Client: Which surface does my 63-residue minibinder cover? Its target is a HEAT repeat domain-containing protein from Chloroflexota, possibly just one domain.

Target: MSNTLERAFNTLKSGNAEERAEAVTFLGEEQYAPAVPYLAQLVREGDPGTRYLAAQALSKIGDEAESAVTDLLVALRFDDMFLRMAATAALINIGHPAVPGLVKALFDDNKAVRRASAMALGKIGSERAIKPLEVACKDGDAGVSRFAKEAIERIQEQSA

Starting binder: MISSSELSKVSSSAEEYVRYWEEHDDDDAAEEFFFLLTSSIDKDSINDLLSVVRARLALRRRR

Structure prediction before any mutation:
Amino acid sequence: MSNTLERAFNTLKSGNAEERAEAVTFLGEEQYAPAVPYLAQLVREGDPGTRYLAAQALSKIGDEAESAVTDLLVALRFDDMFLRMAATAALINIGHPAVPGLVKALFDDNKAVRRASAMALGKIGSERAIKPLEVACKDGDAGVSRFAKEAIERIQEQSA
Amino acid sequence: MISSSELSKVSSSAEEYVRYWEEHDDDDAAEEFFFLLTSSIDKDSINDLLSVVRARLALRRRR
């Protein structure tokens, strides 16, 4: 186990795309937090399939993946809806450490980023997001405003 | 760990998403629909839903 884990970790740092994809999947399943900086780099710089798998691995690692928040937020801007979905799930599972960046992303130029951010904030449930979400309820994009309203309702239900 | 009930929700949600995706040629709308489906899914299961959806789409062509 530890020899296989150490080998996968080394492959993550120096392997080719196919080798990295297998290593990423394994390291995510093992919830191996030391891989987080390298997984975040793969989200930023990998090929589309590897970016997606790295975001999923970060989601499985959860709150220990806090240092990847910035790269996951950037991933929301890629023109790749599956990557955006995976990055959103990862941000949700990281939880409260992602909230400040998600609040900023709520006002991004890109409506897909704004929608994902509103949904993620509602799923995380931070009361700190309520006032920014109230502003987002007035967004010109119907999807953003709908998710912002639903997020506020969800946050208030969790707090009640 | 995913319960039988949660696995069933993930499976039925994935089926709904794939039907929606096949019937609509609009990636924005499909992405919004995915996020709407997650409202009833545990946050720990969103990756499972996404994995199932992605696998099923690899076997299909958009109409």

Consultant: It covers a helical face where hydrophobic target residues, including M81, F82, M85 and F147, lie beside the basic R84, K111, R115 and K123. The binder meets it mainly with helices 2 and 3. All structures and binding effects here are computed predictions, not measurements.

Client: Hypothetically, would F34V/I46M/S51W make binding worse or better?

Consultant: Far worse, by prediction. Originally, F34 in helix 2 rests on target M85, while in helix 3 I46 touches target A89 and S51 hydrogen-bonds to target Q56. The mutant cannot be placed reliably, so no single substitution can be blamed.

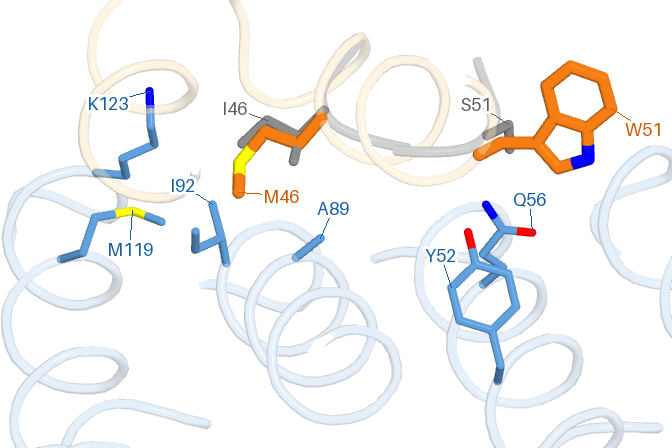
I46M/S51W near target Q56, A89 and I92, with old side chains gray, new ones orange and target residues blue. Each close-up shows one of several predicted models, with close polar atoms joined by dashes; the text counts only contacts that most of the models share.

Client: I'm thinking about N47W/L50Y/R62K. Worth it?

Consultant: Probably not; binding is predicted to fall. In helix 3, W47 spreads across target Q56, S59, A86 and A89 but gives up a hydrogen bond to Q56's backbone. Y50 bonds to target F82's backbone but leaves target Y52, and K62 has no lasting contact. Binder S51 also loses its hydrogen bond, so the larger rings may disturb the polar pairing here.

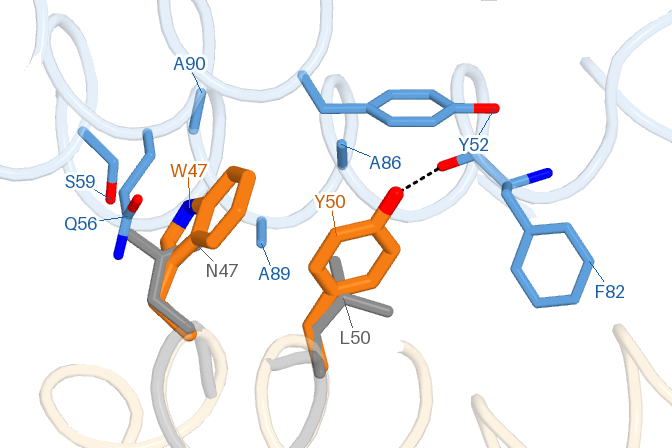
N47W/L50Y beside target Y52, Q56, F82 and A86.

Client: What's the binding verdict on E31K/E32R/L57Y?

Consultant: Unfavorable: much weaker predicted binding. In helix 2, E31 forms a salt bridge with target R84, and E32 with target R115 and R146. Their positive replacements hold no contact, plausibly through repulsion. The binder shifts and its D28 loses its salt bridges too, although Y57 reaches beyond target F82 to P48, G49 and Y52.

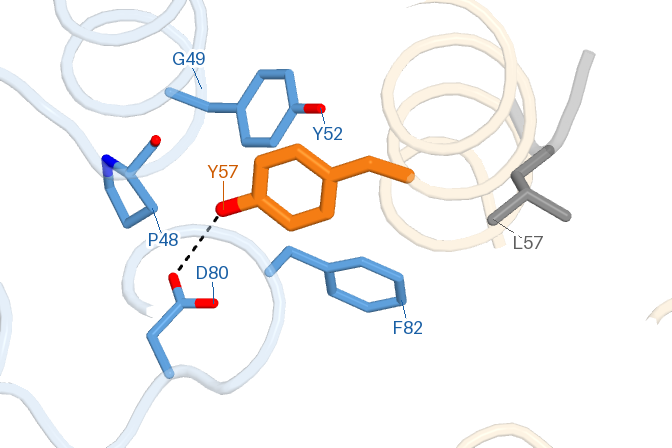
L57Y near target P48, Y52 and F82, with the old binder overlaid on the new pose.

Client: Would Y17R/I46M/L57N weaken binding or strengthen it?

Consultant: It is predicted to weaken it greatly, with no dependable bound arrangement. Y17 in helix 1 only grazes target M81 and M85, I46 meets target A89, and L57 covers target F82. Polar replacements at 17 and 57 may suit that greasy patch poorly, but I46M could also contribute.

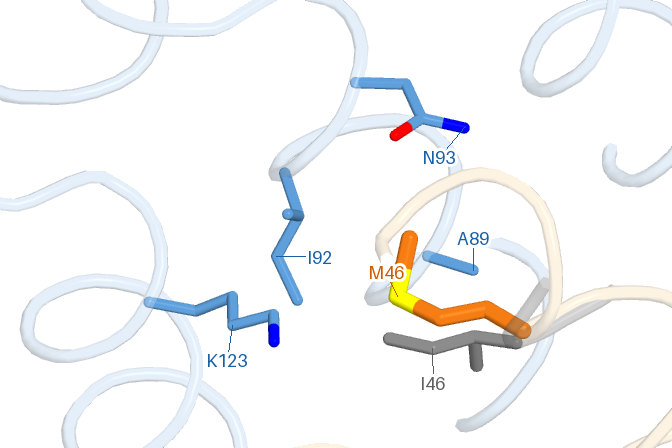
I46M near target A89, I92 and K123.

Client: Is S8R/A30S/S39G worth making?

Consultant: Probably, yes. A gain in binding is predicted. Position 8 stays off the interface, while S30 in helix 2 gains contact with target M81. S39 only skims target K123 and R154, whereas G39 makes a backbone hydrogen bond to R154. Binder Y17 also settles onto target M85. These gains may outweigh contacts lost by binder K43 and L50. This mutant replaces the start as the best design so far, and its substitutions carry forward.

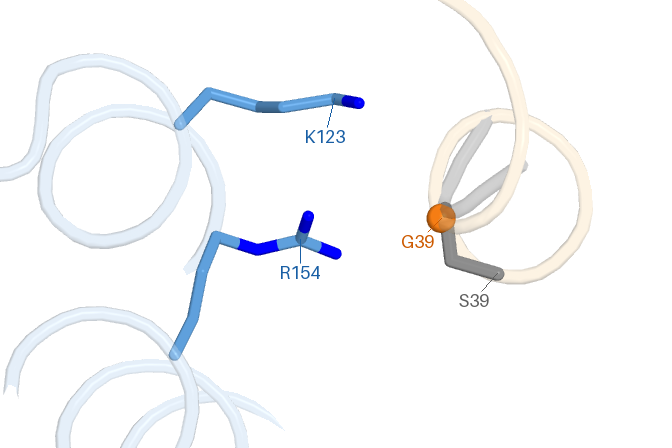
S39G beside target K123 and R154.

Client: On that background, what's the verdict on K43M/D44N/R54I?

Consultant: Unfavorable: weaker binding is expected. These helix 3 positions keep their target partners: I92 for 43, N93 marginally for 44, and Y52 and F82 for 54. The contacts don't explain the decline.

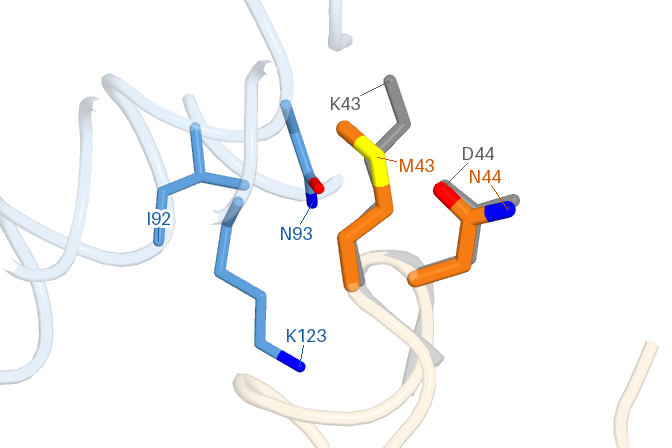
K43M/D44N near target I92, N93 and K123.

Client: Would E31V/F34L/I41R bind worse or better?

Consultant: Much worse in the model, which finds no trustworthy placement. Valine cannot keep E31's salt bridge to target R84, and leucine replaces the ring lying on target M85. Loop residue I41 has a backbone hydrogen bond to target K123, where arginine might face repulsion. Any of these could matter.

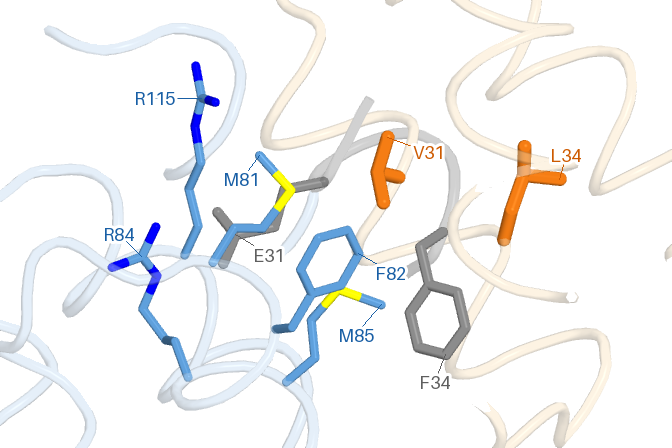
E31V/F34L near target M81, R84 and M85.

Client: How about W21R/L50I/V53M? Worth it?

Consultant: Not for binding; no real change is expected. Position 21 in helix 1 remains marginal. I50 trades target A86 for F82, and M53 turns a glancing contact into packing against target F82 and M85. Binder E31 and F35 lose M85, so gains and losses may cancel. The substitutions aren't kept.

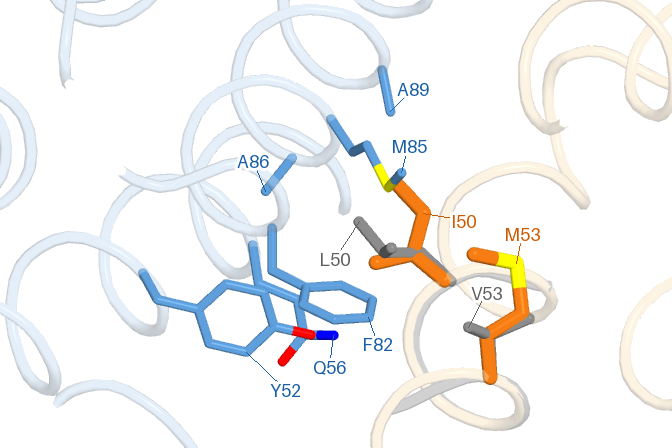
L50I/V53M beside target Y52, F82 and M85.

Client: What's the binding verdict on W21Y/E32I/R54M?

Consultant: Favorable: stronger predicted binding. Y21 lies against target M81 and F82, where tryptophan hardly engages, and M54 retains target Y52 and F82. I32 keeps its packing against target R115 and F147, shedding both glutamate's salt bridges and its like-charge encounter with target D141. That trade may help, though no substitution is tested alone. Binder G39 loses its hydrogen bond, yet this becomes the best design so far.

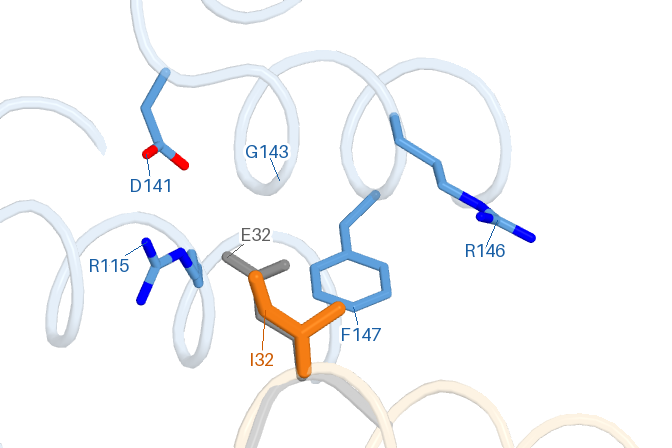
E32I among target R115, D141, R146 and F147.

Client: Starting from there, would Y17H/Y21I/L36V hurt or help?

Consultant: It hurts predicted binding badly. Positions 17 and 21 let go of target M81, F82 and M85, and the shorter V36 in helix 2 keeps target F147 but loses R146. The tyrosines may give helix 1 the reach it needs.

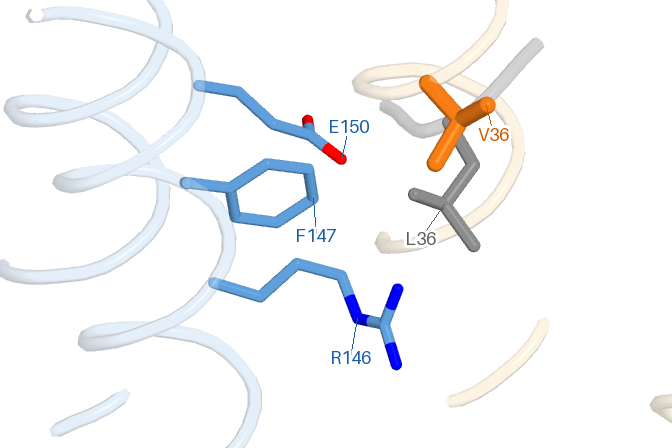
L36V near target R146, F147 and E150.

Client: I'm considering I32V/F35L/L50F. Worthwhile?

Consultant: Probably not; modeled binding drops. V32 loses target F147. In helix 2, F35 nestles among target T88, A116, M119 and F147, whereas leucine leaves T88 and A116 and picks up R115. F50 adds target Q56 and F82, but binder N47 loses its hold on Q56. The smaller helix 2 residues may leave their site underfilled.

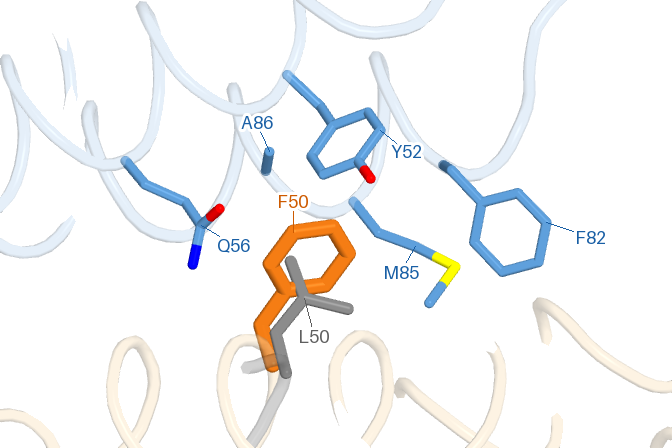
L50F among target Y52, Q56, F82 and M85.

Client: And the verdict on I32V/L50A/S51A?

Consultant: Strongly unfavorable by prediction, with no credible docking. Valine shortens the side chain facing target R115 and F147. The alanines remove most of L50's bulk against target Y52, M85 and A86, and S51's hydroxyl for target Q56, probably leaving too little to grip with.

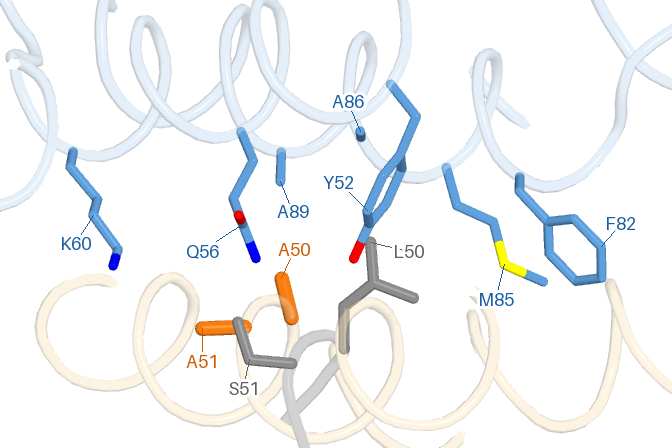
L50A/S51A near target Y52, Q56, M85 and A86.

Client: Hypothetically, is F35I/D44V/S51N worse or better?

Consultant: Far worse, as computed. The binder moves, and none of these positions holds a contact: F35's packing, S51's hydrogen bond and D44's faint touch on target N93 all vanish. Binder D28 also loses its salt bridge to target K111. Branched isoleucine may be a poor stand-in for the flat ring.

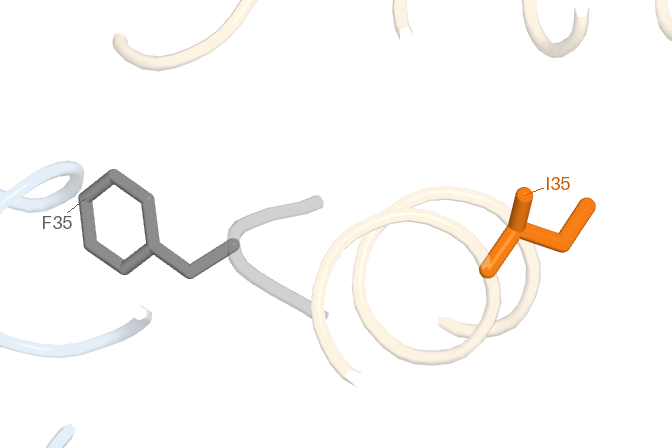
F35I with the old binder overlaid on the new pose and no target residue near enough to draw.

Client: Is F35L/N47S/L57Y worth a try?

Consultant: Probably not; predicted binding falls steeply, and the binder's placement is uncertain. Besides removing the F35 ring, this shortens N47, which touches target Q56, S59 and K60, and enlarges L57 beside target F82. The earlier F35L mutant still docks, so the accompanying substitutions probably matter.

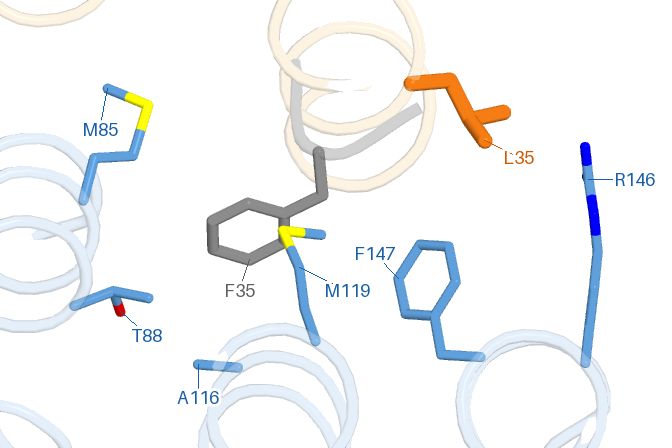
F35L among target T88, A116, M119 and F147.

Client: What's the verdict on Y21F/F35Y/L50I?

Consultant: Unfavorable: far weaker predicted binding, without a reliable complex to inspect. Position 21 loses a hydroxyl beside target M81 and F82, while 35 gains one in a largely nonpolar site. Since L50I appears in an earlier neutral mutant, suspicion leans toward the hydroxyl changes, though the backgrounds differ.

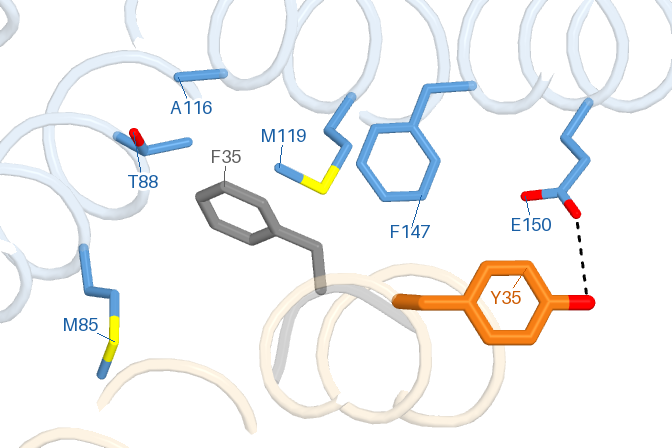
F35Y among target T88, A116, M119 and F147.

Client: Would D27E/F35L/L50R make binding worse or better?

Consultant: Much worse is the prediction, and no convincing binding mode emerges. The mutant lengthens D27, which touches target M81, and again removes the F35 ring. It also puts a charge where L50 meets target Y52, M85 and A86, which is probably costly to bury.

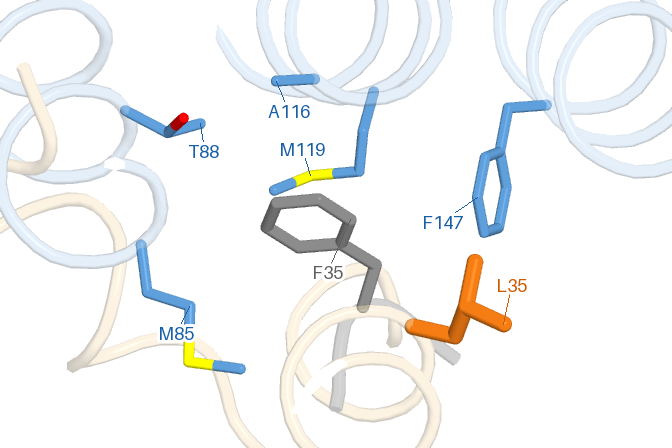
F35L near target T88, M119 and F147, with the mutant overlaid on the earlier design's pose.

Client: I'm thinking about T38V/L50H/M54W. Worth it?

Consultant: Probably not; a large loss of binding is predicted. V38 in helix 2 keeps the backbone bond to target K123 and adds M119. H50 gains hydrogen bonding to target Y52, and W54 adds target L53. However, binder D28, E31 and I32 lose packing against target R115, M85 and F147, respectively. The local gains may come at the expense of helix 2's fit.

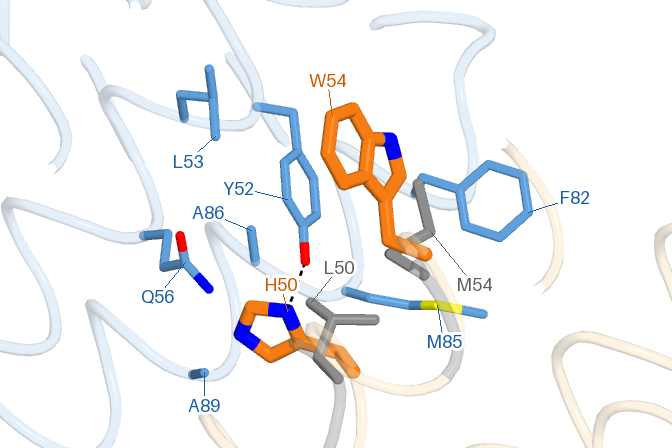
L50H/M54W near target Y52, L53, Q56 and F82.

Client: Which design comes out best overall?

Consultant: The one combining S8R/A30S/S39G with W21Y/E32I/R54M, predicted to bind better than the start through a confidently modeled interface.

Its sequence: MISSSELRKVSSSAEEYVRYYEEHDDDDASEIFFFLLTGSIDKDSINDLLSVVMARLALRRRR

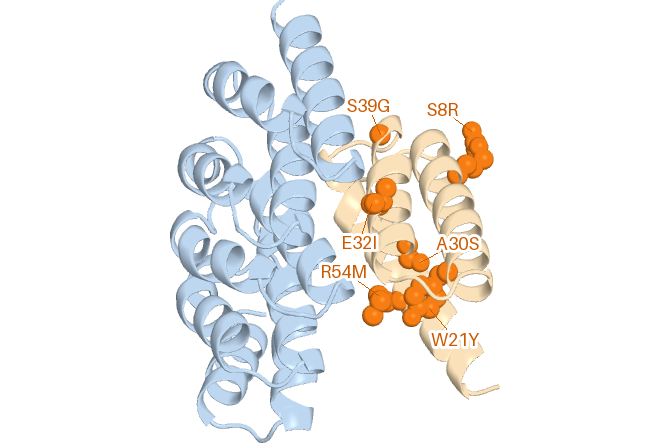
The whole final complex, with the target pale blue, the binder pale orange and side chains that differ from the start as orange spheres.

Client: So what does this target want from a binder?

Consultant: The predictions favor a hydrophobic center with polar partners around it, though grouped substitutions make each preference an inference. On binder helix 2, that means phenylalanine at 35 against target T88, A116, M119 and F147, with nonpolar I32, F34 and L36 nearby. Acidic D28 and E31 pair with target K111, R115 and R84, while position 32 can do without its charge.

On helix 3, they favor a medium aliphatic residue at 50, with M54 and L57 covering the target's Y52 and F82 patch, and N47 and S51 hydrogen-bonding to target Q56. On helix 1, tyrosines at 17 and 21 cover target M81, F82 and M85.

They disfavor mutants that put positive charges at 31 and 32, replace F35, or make position 50 tiny, polar or aromatic. Extra contacts at one position are no assurance of better predicted binding when others are lost elsewhere.